Mutations in a nanobody designed against an antibiotic biosynthesis monooxygenase

The starting design was a 118-residue nanobody, modelled with its CDR2 and CDR3 loops lying across a patch of helix, loop and strand on an antibiotic biosynthesis monooxygenase from the Terrabacteria group.

Target sequence, possibly one domain of the protein: MTTMFVRHKVNDYGQWKRAYDEVASVRKAKGVTAASVHRDAKDPNTIIITHQFQNLDAAMAFANSEDLKSAMMKAGVSGPPEFWFSEDIERTPY

Starting nanobody: QVQLVETGGGLVQPGGSLKLSCAASGSTSGLIGMGWYRQAPGKQRELVATMWGDLPIYSEDSVKGRFTISRDNAKNTVYLQMNSLKPEDTAVYYCNAVVLRYRQTNYWGQGTQVTVSS

Folding the sequences together gives this model.
């Protein structure tokens, strides 16, 4: 399993979240198997997102997709996003 | 590998205009963004404007309304139209390309000098 981390700034969280929620089916169709959304503790308009995929190739295809670029525009992403790709090793509930 | 070639810099009077051009070549698979940074003498390099895909998603406040970023997707070329130039715009302007393959990689051009002076 692969997790893609994305950090980007948005113009308005409410606008971004509504747009993000509207395309949930597109994310699923593109291979996202799980997602989490986080706001920076000090800057509420900096968003950190995780998307889980079956493998790195699926994550890379999503990250380079026109669908993601269009979604970022509609959602009001402001400034360059940053991406990290990781191999999932463990998740421990306590 | 991505190579970036900037053109269009030069000397111009205050109030003048220049258009910078940057062509990306080589292995451009995974190219997701292109933009312009500038560095004035004794200052840190700063982001001026950037595009992700065909869409400008950022312009620095000091250049809004004066600078316009655009792109020719057929040629992997990004442009910076610079109008109403001021002495404080004097800097080396660097093209940047963001390539996303198995990691995010930034490529940089050699830079082109823009000098705004009487």
């Amino acid at each position: 399993m692969t997790t893609m981390f994305v950090r980007h700034k948005v113009n308005d969280y409410g606008q971004w979240k509504r747009a993000y929620d509207e395309v949930a089916s597109v994310r699923k169709a593109k291979g996202v198997t799980a997602a989490s959304v986080h706001r920076d503790a000090k800057d509420p308009n900096t968003i950190i997102i995780t998307h889980q995929f079956q493998n790195l190739d699926a994550a890379m295809a999503f990250a380079n997709s026109e669908d993601l670029k269009s979604a970022m525009m509609k959602a009001g992403v402001s400034g360059p996003p940053e991406f990290w790709f990781s191999e999932d090793i463990e998740r421990t509930p306590y | 590998q991505v190579q970036l070639v900037e053109t269009g810099g030069g000397l111009v009077q205050p109030g003048g205009s220049l258009k910078l051009s940057c062509a990306a070549s080589g292995s451009t698979s995974g190219l997701i963004g292109m933009g312009w940074y500038r560095q004035a003498p004794g200052k840190q390099r700063e982001l001026v404007a950037t595009m992700w895909g065909d869409l400008p998603i950022y312009s620095e406040d000091s250049v809004k309304g004066r600078f316009t970023i655009s792109r020719d997707n057929a040629k992997n070329t990004v442009y910076l139209q610079m109008n109403s130039l001021k002495p404080e715009d004097t800097a080396v302007y660097y093209c940047n390309a963001v390539v996303l393959r198995y990691r995010q990689t930034n490529y940089w051009g050699q830079g082109t000098q823009v000098t705004v002076s009487s």

Residues are numbered sequentially along each chain, without an antibody numbering scheme. In CDR2, Trp52 rested against the target's Pro80, Pro81 and Phe83, Leu55 met Met73, and Ile57 and Tyr58 lay along Gly79. In CDR3, Leu100 sat against the target's Ala63, Phe83 and Phe85, Tyr102 reached Leu56, and Gln104 hydrogen-bonded to the backbone of Phe83. Ile32 in CDR1 and Leu47 in the framework touched the target's Asn64 and Pro80, respectively.

All structures and effects described here came from comparing computed models, and none was measured. Each variant was judged against the parent sequence, meaning the best design up to that point.

The tyrosine 102 to tryptophan mutant was predicted to bind about as avidly as the parent sequence. Tyrosine had rested against the target's Leu56, whereas the larger ring only grazed Leu56 and Phe85. Elsewhere, the binder's Trp52 picked up contact with the target's Lys69. The extra aromatic surface apparently found little to cover, and the mutation was not kept.

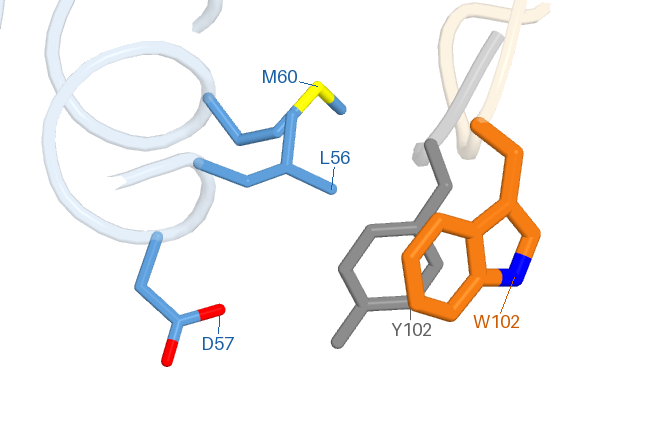
Tyrosine 102 to tryptophan near the target's Leu56, Asp57 and Met60, with the old side chain gray, the new one orange and target residues blue. The close-ups each come from a single predicted structure, whose polar contacts are dashed; the text counts only contacts that most of the models share.

Given glycine 30 to alanine, in CDR1, the model expected essentially unaltered binding. Glycine had brushed the target's Asn64, while alanine made no consistent contact, and the binder's Leu100 lost its contact with Ala63. Position 30 seemed peripheral, and the parent sequence stood.

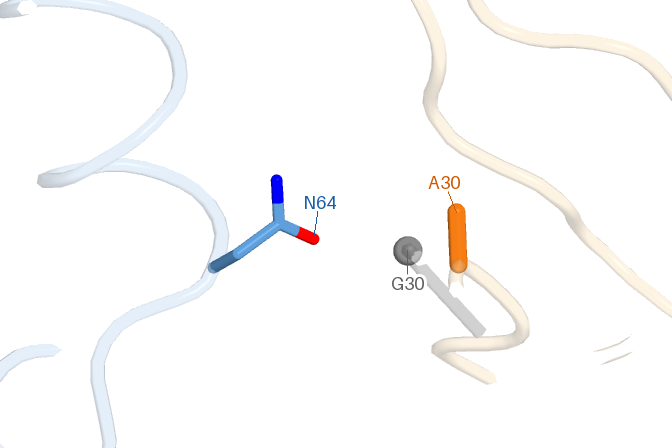
Glycine 30 to alanine, shown with the target's Asn64.

With tryptophan 52 to isoleucine, the nanobody was predicted to grip the target less well. Tryptophan had spanned the target's Pro80, Pro81 and Phe83, and without it the model could not place the binder reliably. Flat aromatic faces stack well against proline rings, which a short, branched side chain probably could not imitate.

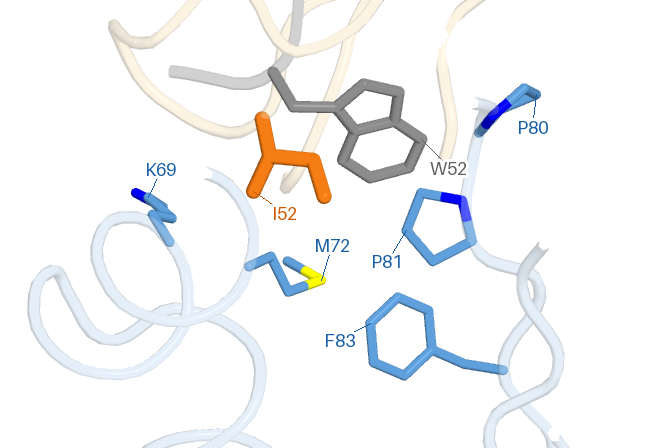
Tryptophan 52 to isoleucine, with the target's Lys69, Met72, Pro80, Pro81 and Phe83.

The threonine 50 to arginine mutant, also in CDR2, was expected to bind less avidly than the parent sequence. Threonine had made only glancing contact with the target's Pro80, and the variant had no dependable binding position. A long, charged side chain may have crowded a proline already flanked by the binder's Leu47 and Trp52.

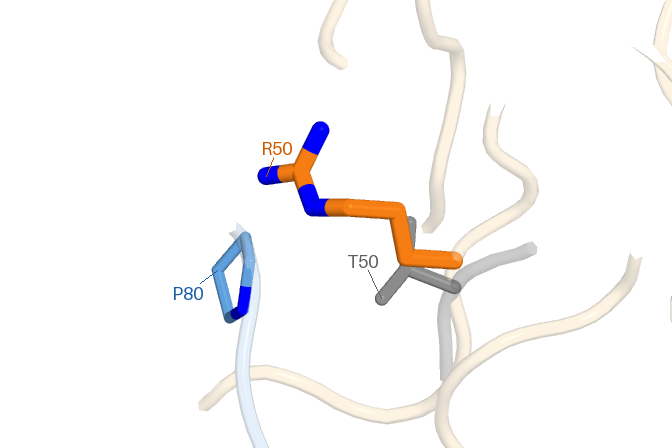
Threonine 50 to arginine beside the target's Pro80.

For tyrosine 102 to serine, the model anticipated diminished binding. The ring that had met the target's Leu56 was gone, and the arrangement of the complex became uncertain. A small polar side chain may have been a poor neighbour for that greasy patch.

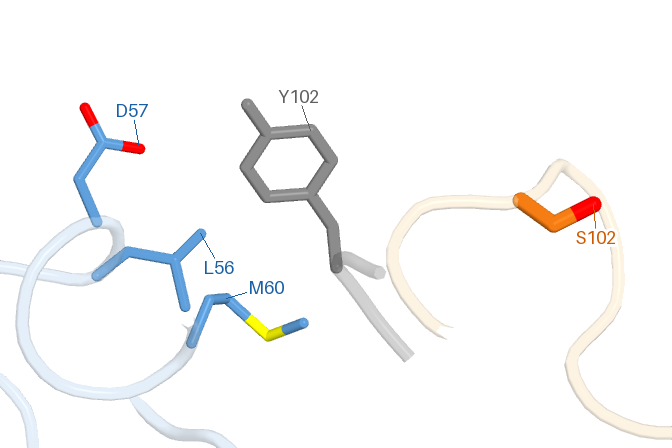
Tyrosine 102 to serine near the target's Leu56, Asp57 and Met60, with the variant laid onto the earlier design's pose.

With tyrosine 102 to lysine, the predicted grip was weaker. No trustworthy placement emerged to replace the one in which tyrosine met the target's Leu56. The target's Asp57 was nearby, but nothing indicated a salt bridge, and a charge may have been unwelcome beside Leu56 and Met60.

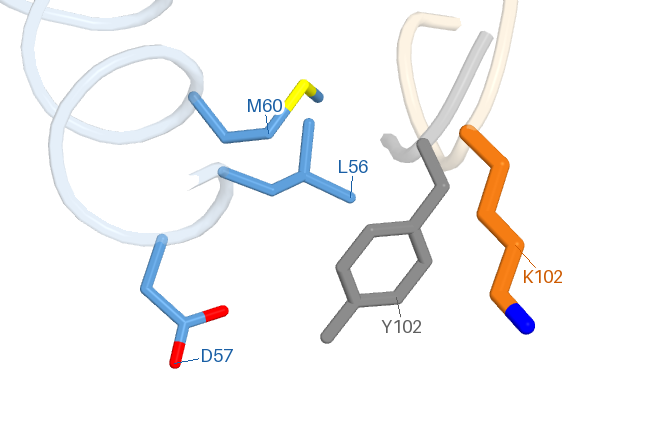
Tyrosine 102 to lysine, with the target's Leu56, Asp57 and Met60.

The isoleucine 57 to valine mutant was predicted to bind less avidly than the parent sequence. Ile57 in CDR2 had formed a backbone-to-backbone hydrogen bond with the target's Gly79, and the variant's position on the target was unresolved. Valine has the same backbone groups and lacks only one carbon, so that contact did not explain the loss.

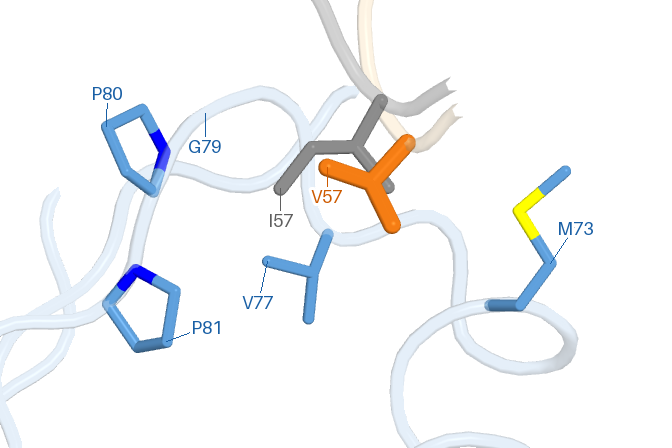
Isoleucine 57 to valine, with the target's Met73, Val77, Gly79, Pro80 and Pro81.

Given leucine 55 to threonine, the model expected binding to stay about the same. Threonine still lay against the target's Met73, as leucine had, although the binder's Leu100 lost touch with Ala63. Its methyl group may have preserved enough nonpolar contact with the methionine. Leucine was retained.

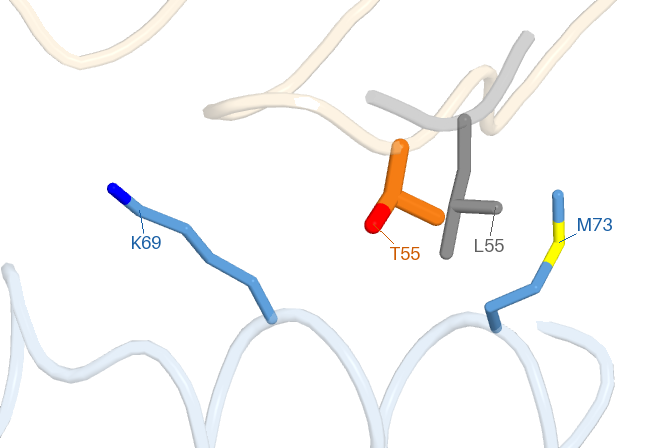
Leucine 55 to threonine beside the target's Lys69 and Met73.

With isoleucine 57 to serine, the binder was predicted to hold the target less firmly. The model no longer settled on an arrangement, so the backbone bond to the target's Gly79 could not be confirmed. Together with the valine result, this suggested that the full isoleucine side chain helped seat CDR2 against the target's loop.

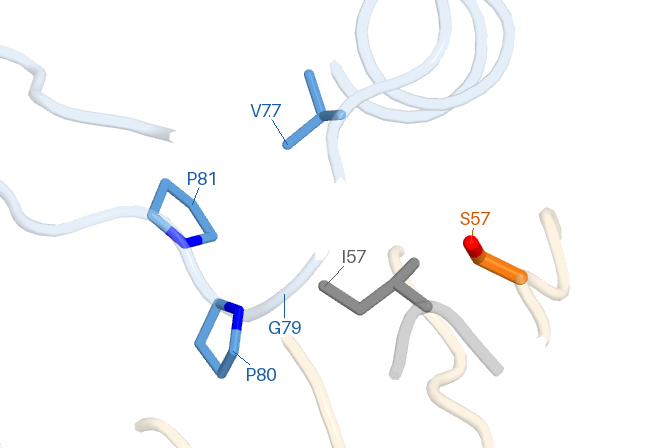
Isoleucine 57 to serine, with the target's Val77, Gly79, Pro80 and Pro81.

The leucine 100 to histidine mutant was expected to bind less avidly than the parent sequence. Leucine had nestled against the target's Ala63, Phe83 and Phe85, with a backbone hydrogen bond to Asn64, while the variant could not be docked with any certainty. A flat, polar ring was probably a poor match for this hydrophobic site.

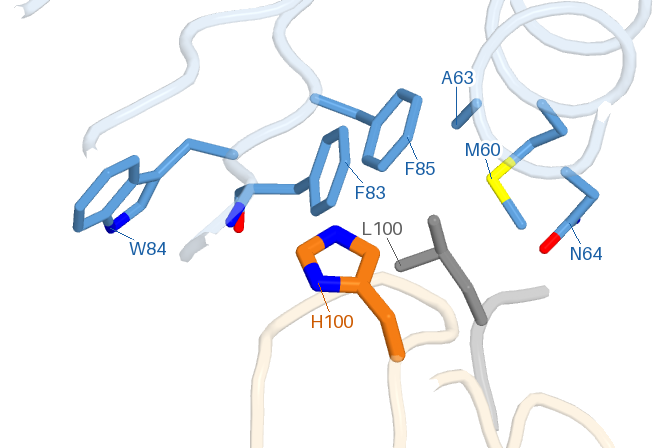
Leucine 100 to histidine among the target's Met60, Ala63, Asn64, Phe83, Trp84 and Phe85.

Given tyrosine 102 to glycine, the model expected improved binding. The contact with the target's Leu56 disappeared, and glycine only skimmed Met60 and Phe85, so new packing did not account for the gain. Small size alone was no explanation either, given the serine result. Glycine may have let CDR3 adopt a more comfortable backbone shape without putting a polar side chain near the patch. This variant became the parent sequence.

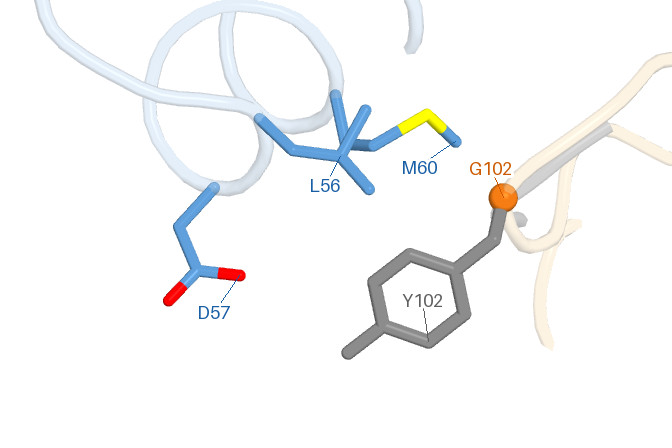
Tyrosine 102 to glycine near the target's Leu56, Asp57 and Met60.

With leucine 55 to serine, made on the new Gly102 parent, the predicted grip was far weaker. Leucine had been lying against the target's Lys69 and Met73, and the variant lacked a credible binding position. Serine has no methyl group like that of the threonine tolerated earlier, which suggested a need for some nonpolar bulk, although the two were tried on different parents.

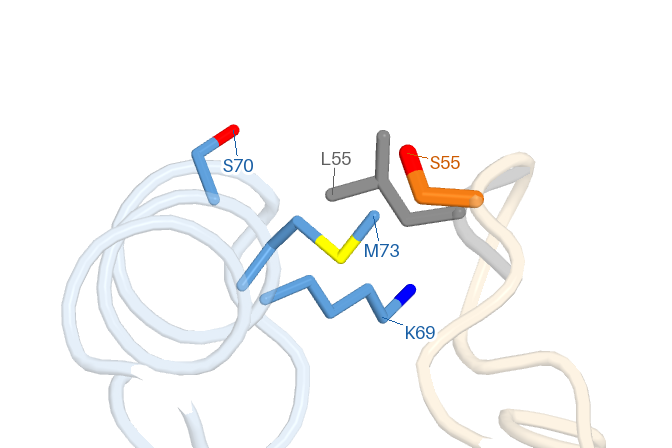
Leucine 55 to serine beside the target's Lys69, Ser70 and Met73, with the variant laid onto the earlier design's pose.

The leucine 100 to isoleucine mutant was predicted to bind far less avidly than the parent sequence. Leucine's fit against the target's Ala63, Phe83 and Phe85 gave way to an ill-defined complex. The two side chains have the same size and similar hydrophobicity, so isoleucine's branching nearer the backbone was the likely problem.

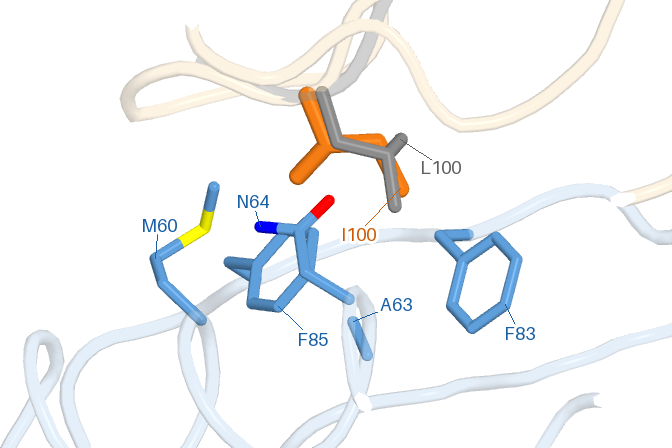
Leucine 100 to isoleucine among the target's Met60, Ala63, Asn64, Phe83 and Phe85.

For leucine 100 to tyrosine, the model anticipated greatly diminished binding. The target's Phe83 and Phe85, both leucine's partners, might in principle have stacked with a ring, but no reliable arrangement was found. Tyrosine was probably too long and rigid for the space between them and Ala63.

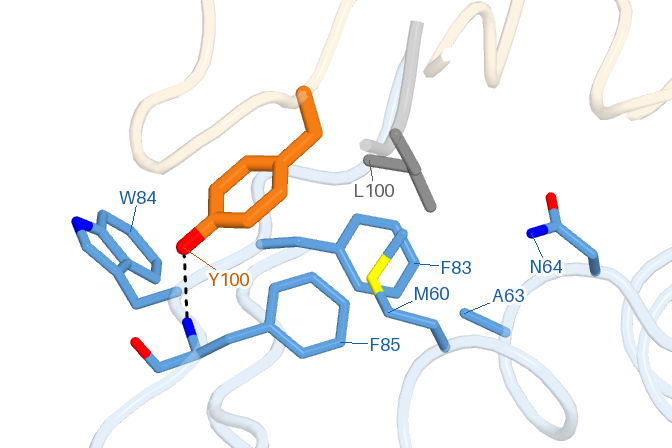
Leucine 100 to tyrosine, with the target's Met60, Ala63, Asn64, Phe83, Trp84 and Phe85.

With leucine 100 to tryptophan, the nanobody was predicted to grip far less well. Its placement was again uncertain, with no clear substitute for leucine's contacts with the target's Ala63, Phe83 and Phe85. Taken together, the substitutions here implied a site that selected for shape as well as hydrophobicity, and Leu100 stayed.

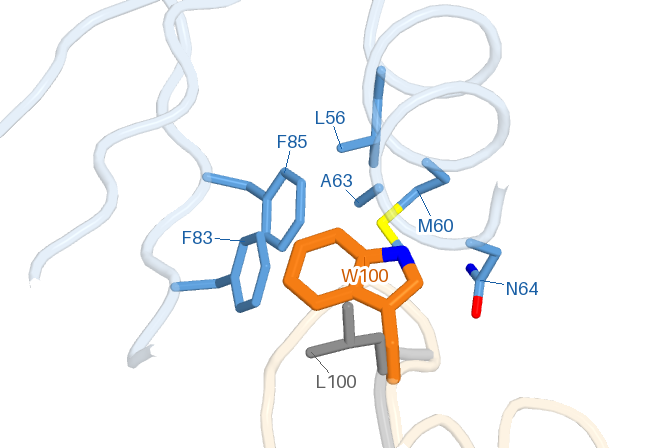
Leucine 100 to tryptophan near the target's Met60, Ala63, Phe83 and Phe85, with the variant laid onto the earlier design's pose.

The tyrosine 58 to phenylalanine mutant was expected to bind more avidly than the parent sequence. Tyrosine had lain against the target's Ser78 and Gly79. Phenylalanine only brushed Ser78, but the binder's neighbouring Ile57 now settled onto Gly79 and Pro80. Removing the hydroxyl may have let this stretch of CDR2 fit the target's loop better. Phe58 joined Gly102 in the parent sequence.

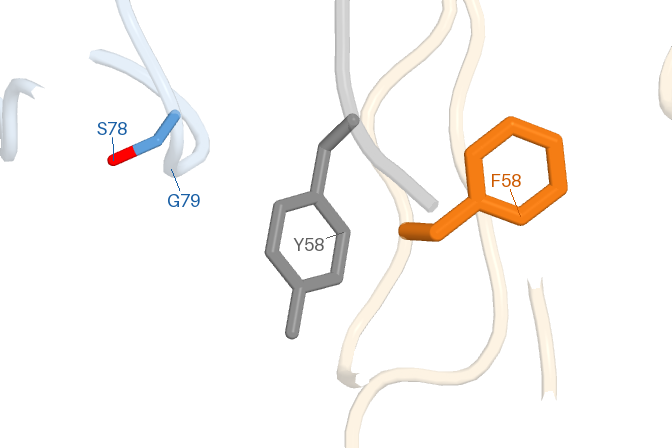
Tyrosine 58 to phenylalanine beside the target's Ser78 and Gly79.

Given proline 56 to leucine, the model expected improved binding. The binder's proline had only just reached the target's Met73, whereas leucine lay against Lys69, Met72 and Met73 on the helix. The binder's Phe58 also gained contact with Val77, Ser78 and Gly79, while Ile57 came away from Gly79 and Pro80. Leucine suits methionines and the hydrocarbon stem of lysine, and losing proline's constraint may also have let CDR2 resettle. The mutation was carried forward.

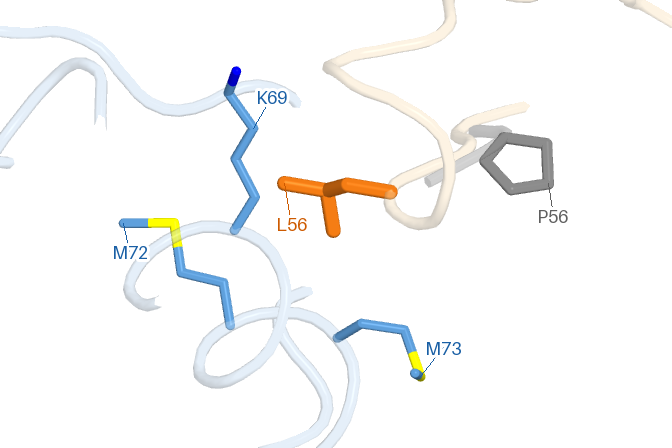
Proline 56 to leucine with the target's Lys69, Met72 and Met73, the old binder laid onto the new pose.

With leucine 55 to glycine, the predicted grip was far weaker. In this parent, Leu55 had rested against the target's Ser70 and Met73, and glycine kept no lasting contact. As with serine, the loss of nonpolar cover over Met73 was a plausible cause, and the new leucine next door did not make up for it.

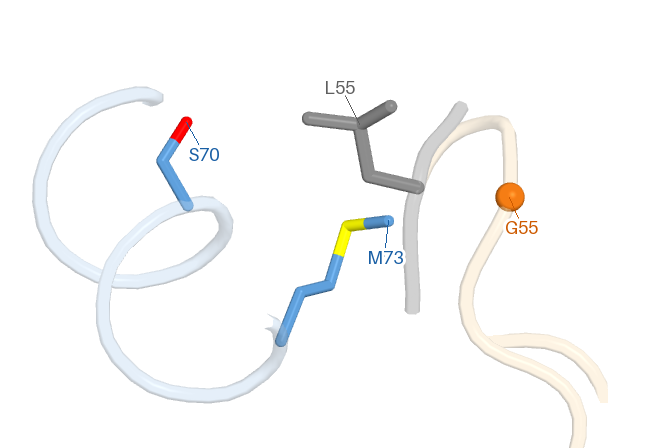
Leucine 55 to glycine beside the target's Ser70 and Met73.

The best design overall combined tyrosine 102 to glycine, tyrosine 58 to phenylalanine and proline 56 to leucine. It was predicted to bind far better than the starting design, and its interface was modelled with confidence.

Final nanobody: QVQLVETGGGLVQPGGSLKLSCAASGSTSGLIGMGWYRQAPGKQRELVATMWGDLLIFSEDSVKGRFTISRDNAKNTVYLQMNSLKPEDTAVYYCNAVVLRGRQTNYWGQGTQVTVSS

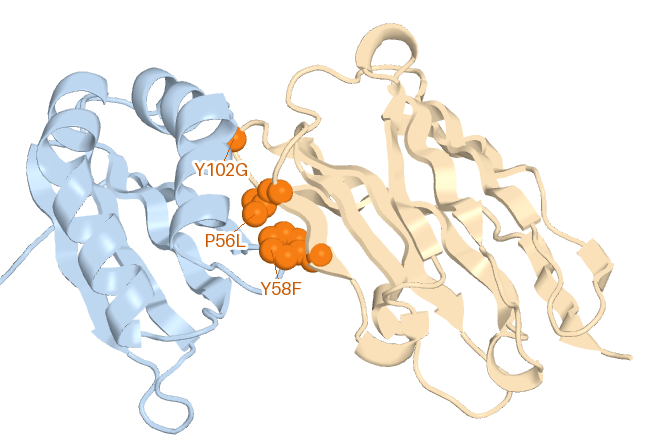
The whole final complex, with the target pale blue, the binder pale orange and the side chains that differ from the start as orange spheres.

Overall, the predictions favored a largely hydrophobic binder surface. On the target's stretch from Val77 to Phe83, they favored aromatic rings: the binder's Trp52 over Pro80, Pro81 and Phe83, and Phe58 along Val77 to Pro81. The binder's Leu47 and Thr50 also bordered Pro80, and Gln104 kept its hydrogen bond to the backbone of Phe83, though neither Leu47 nor Gln104 was varied. On the target's helix from Lys69 to Met73, the predictions favored aliphatic side chains, supplied by the binder's Leu55 and Leu56. Beside the target's Ala63 and Phe83, leucine at binder position 100 was preferred to every alternative tried. Glycine did best at 102, where aromatic rings were tolerated.

The predictions argued against serine or lysine at binder position 102, arginine at 50, serine or glycine at 55, and rings or isoleucine at 100. They also argued against shrinking Trp52 or Ile57, although Ile57 was tested only before the other CDR2 changes. What they favored most consistently was nonpolar side chains closely matched in shape to the target's prolines, methionines and phenylalanines.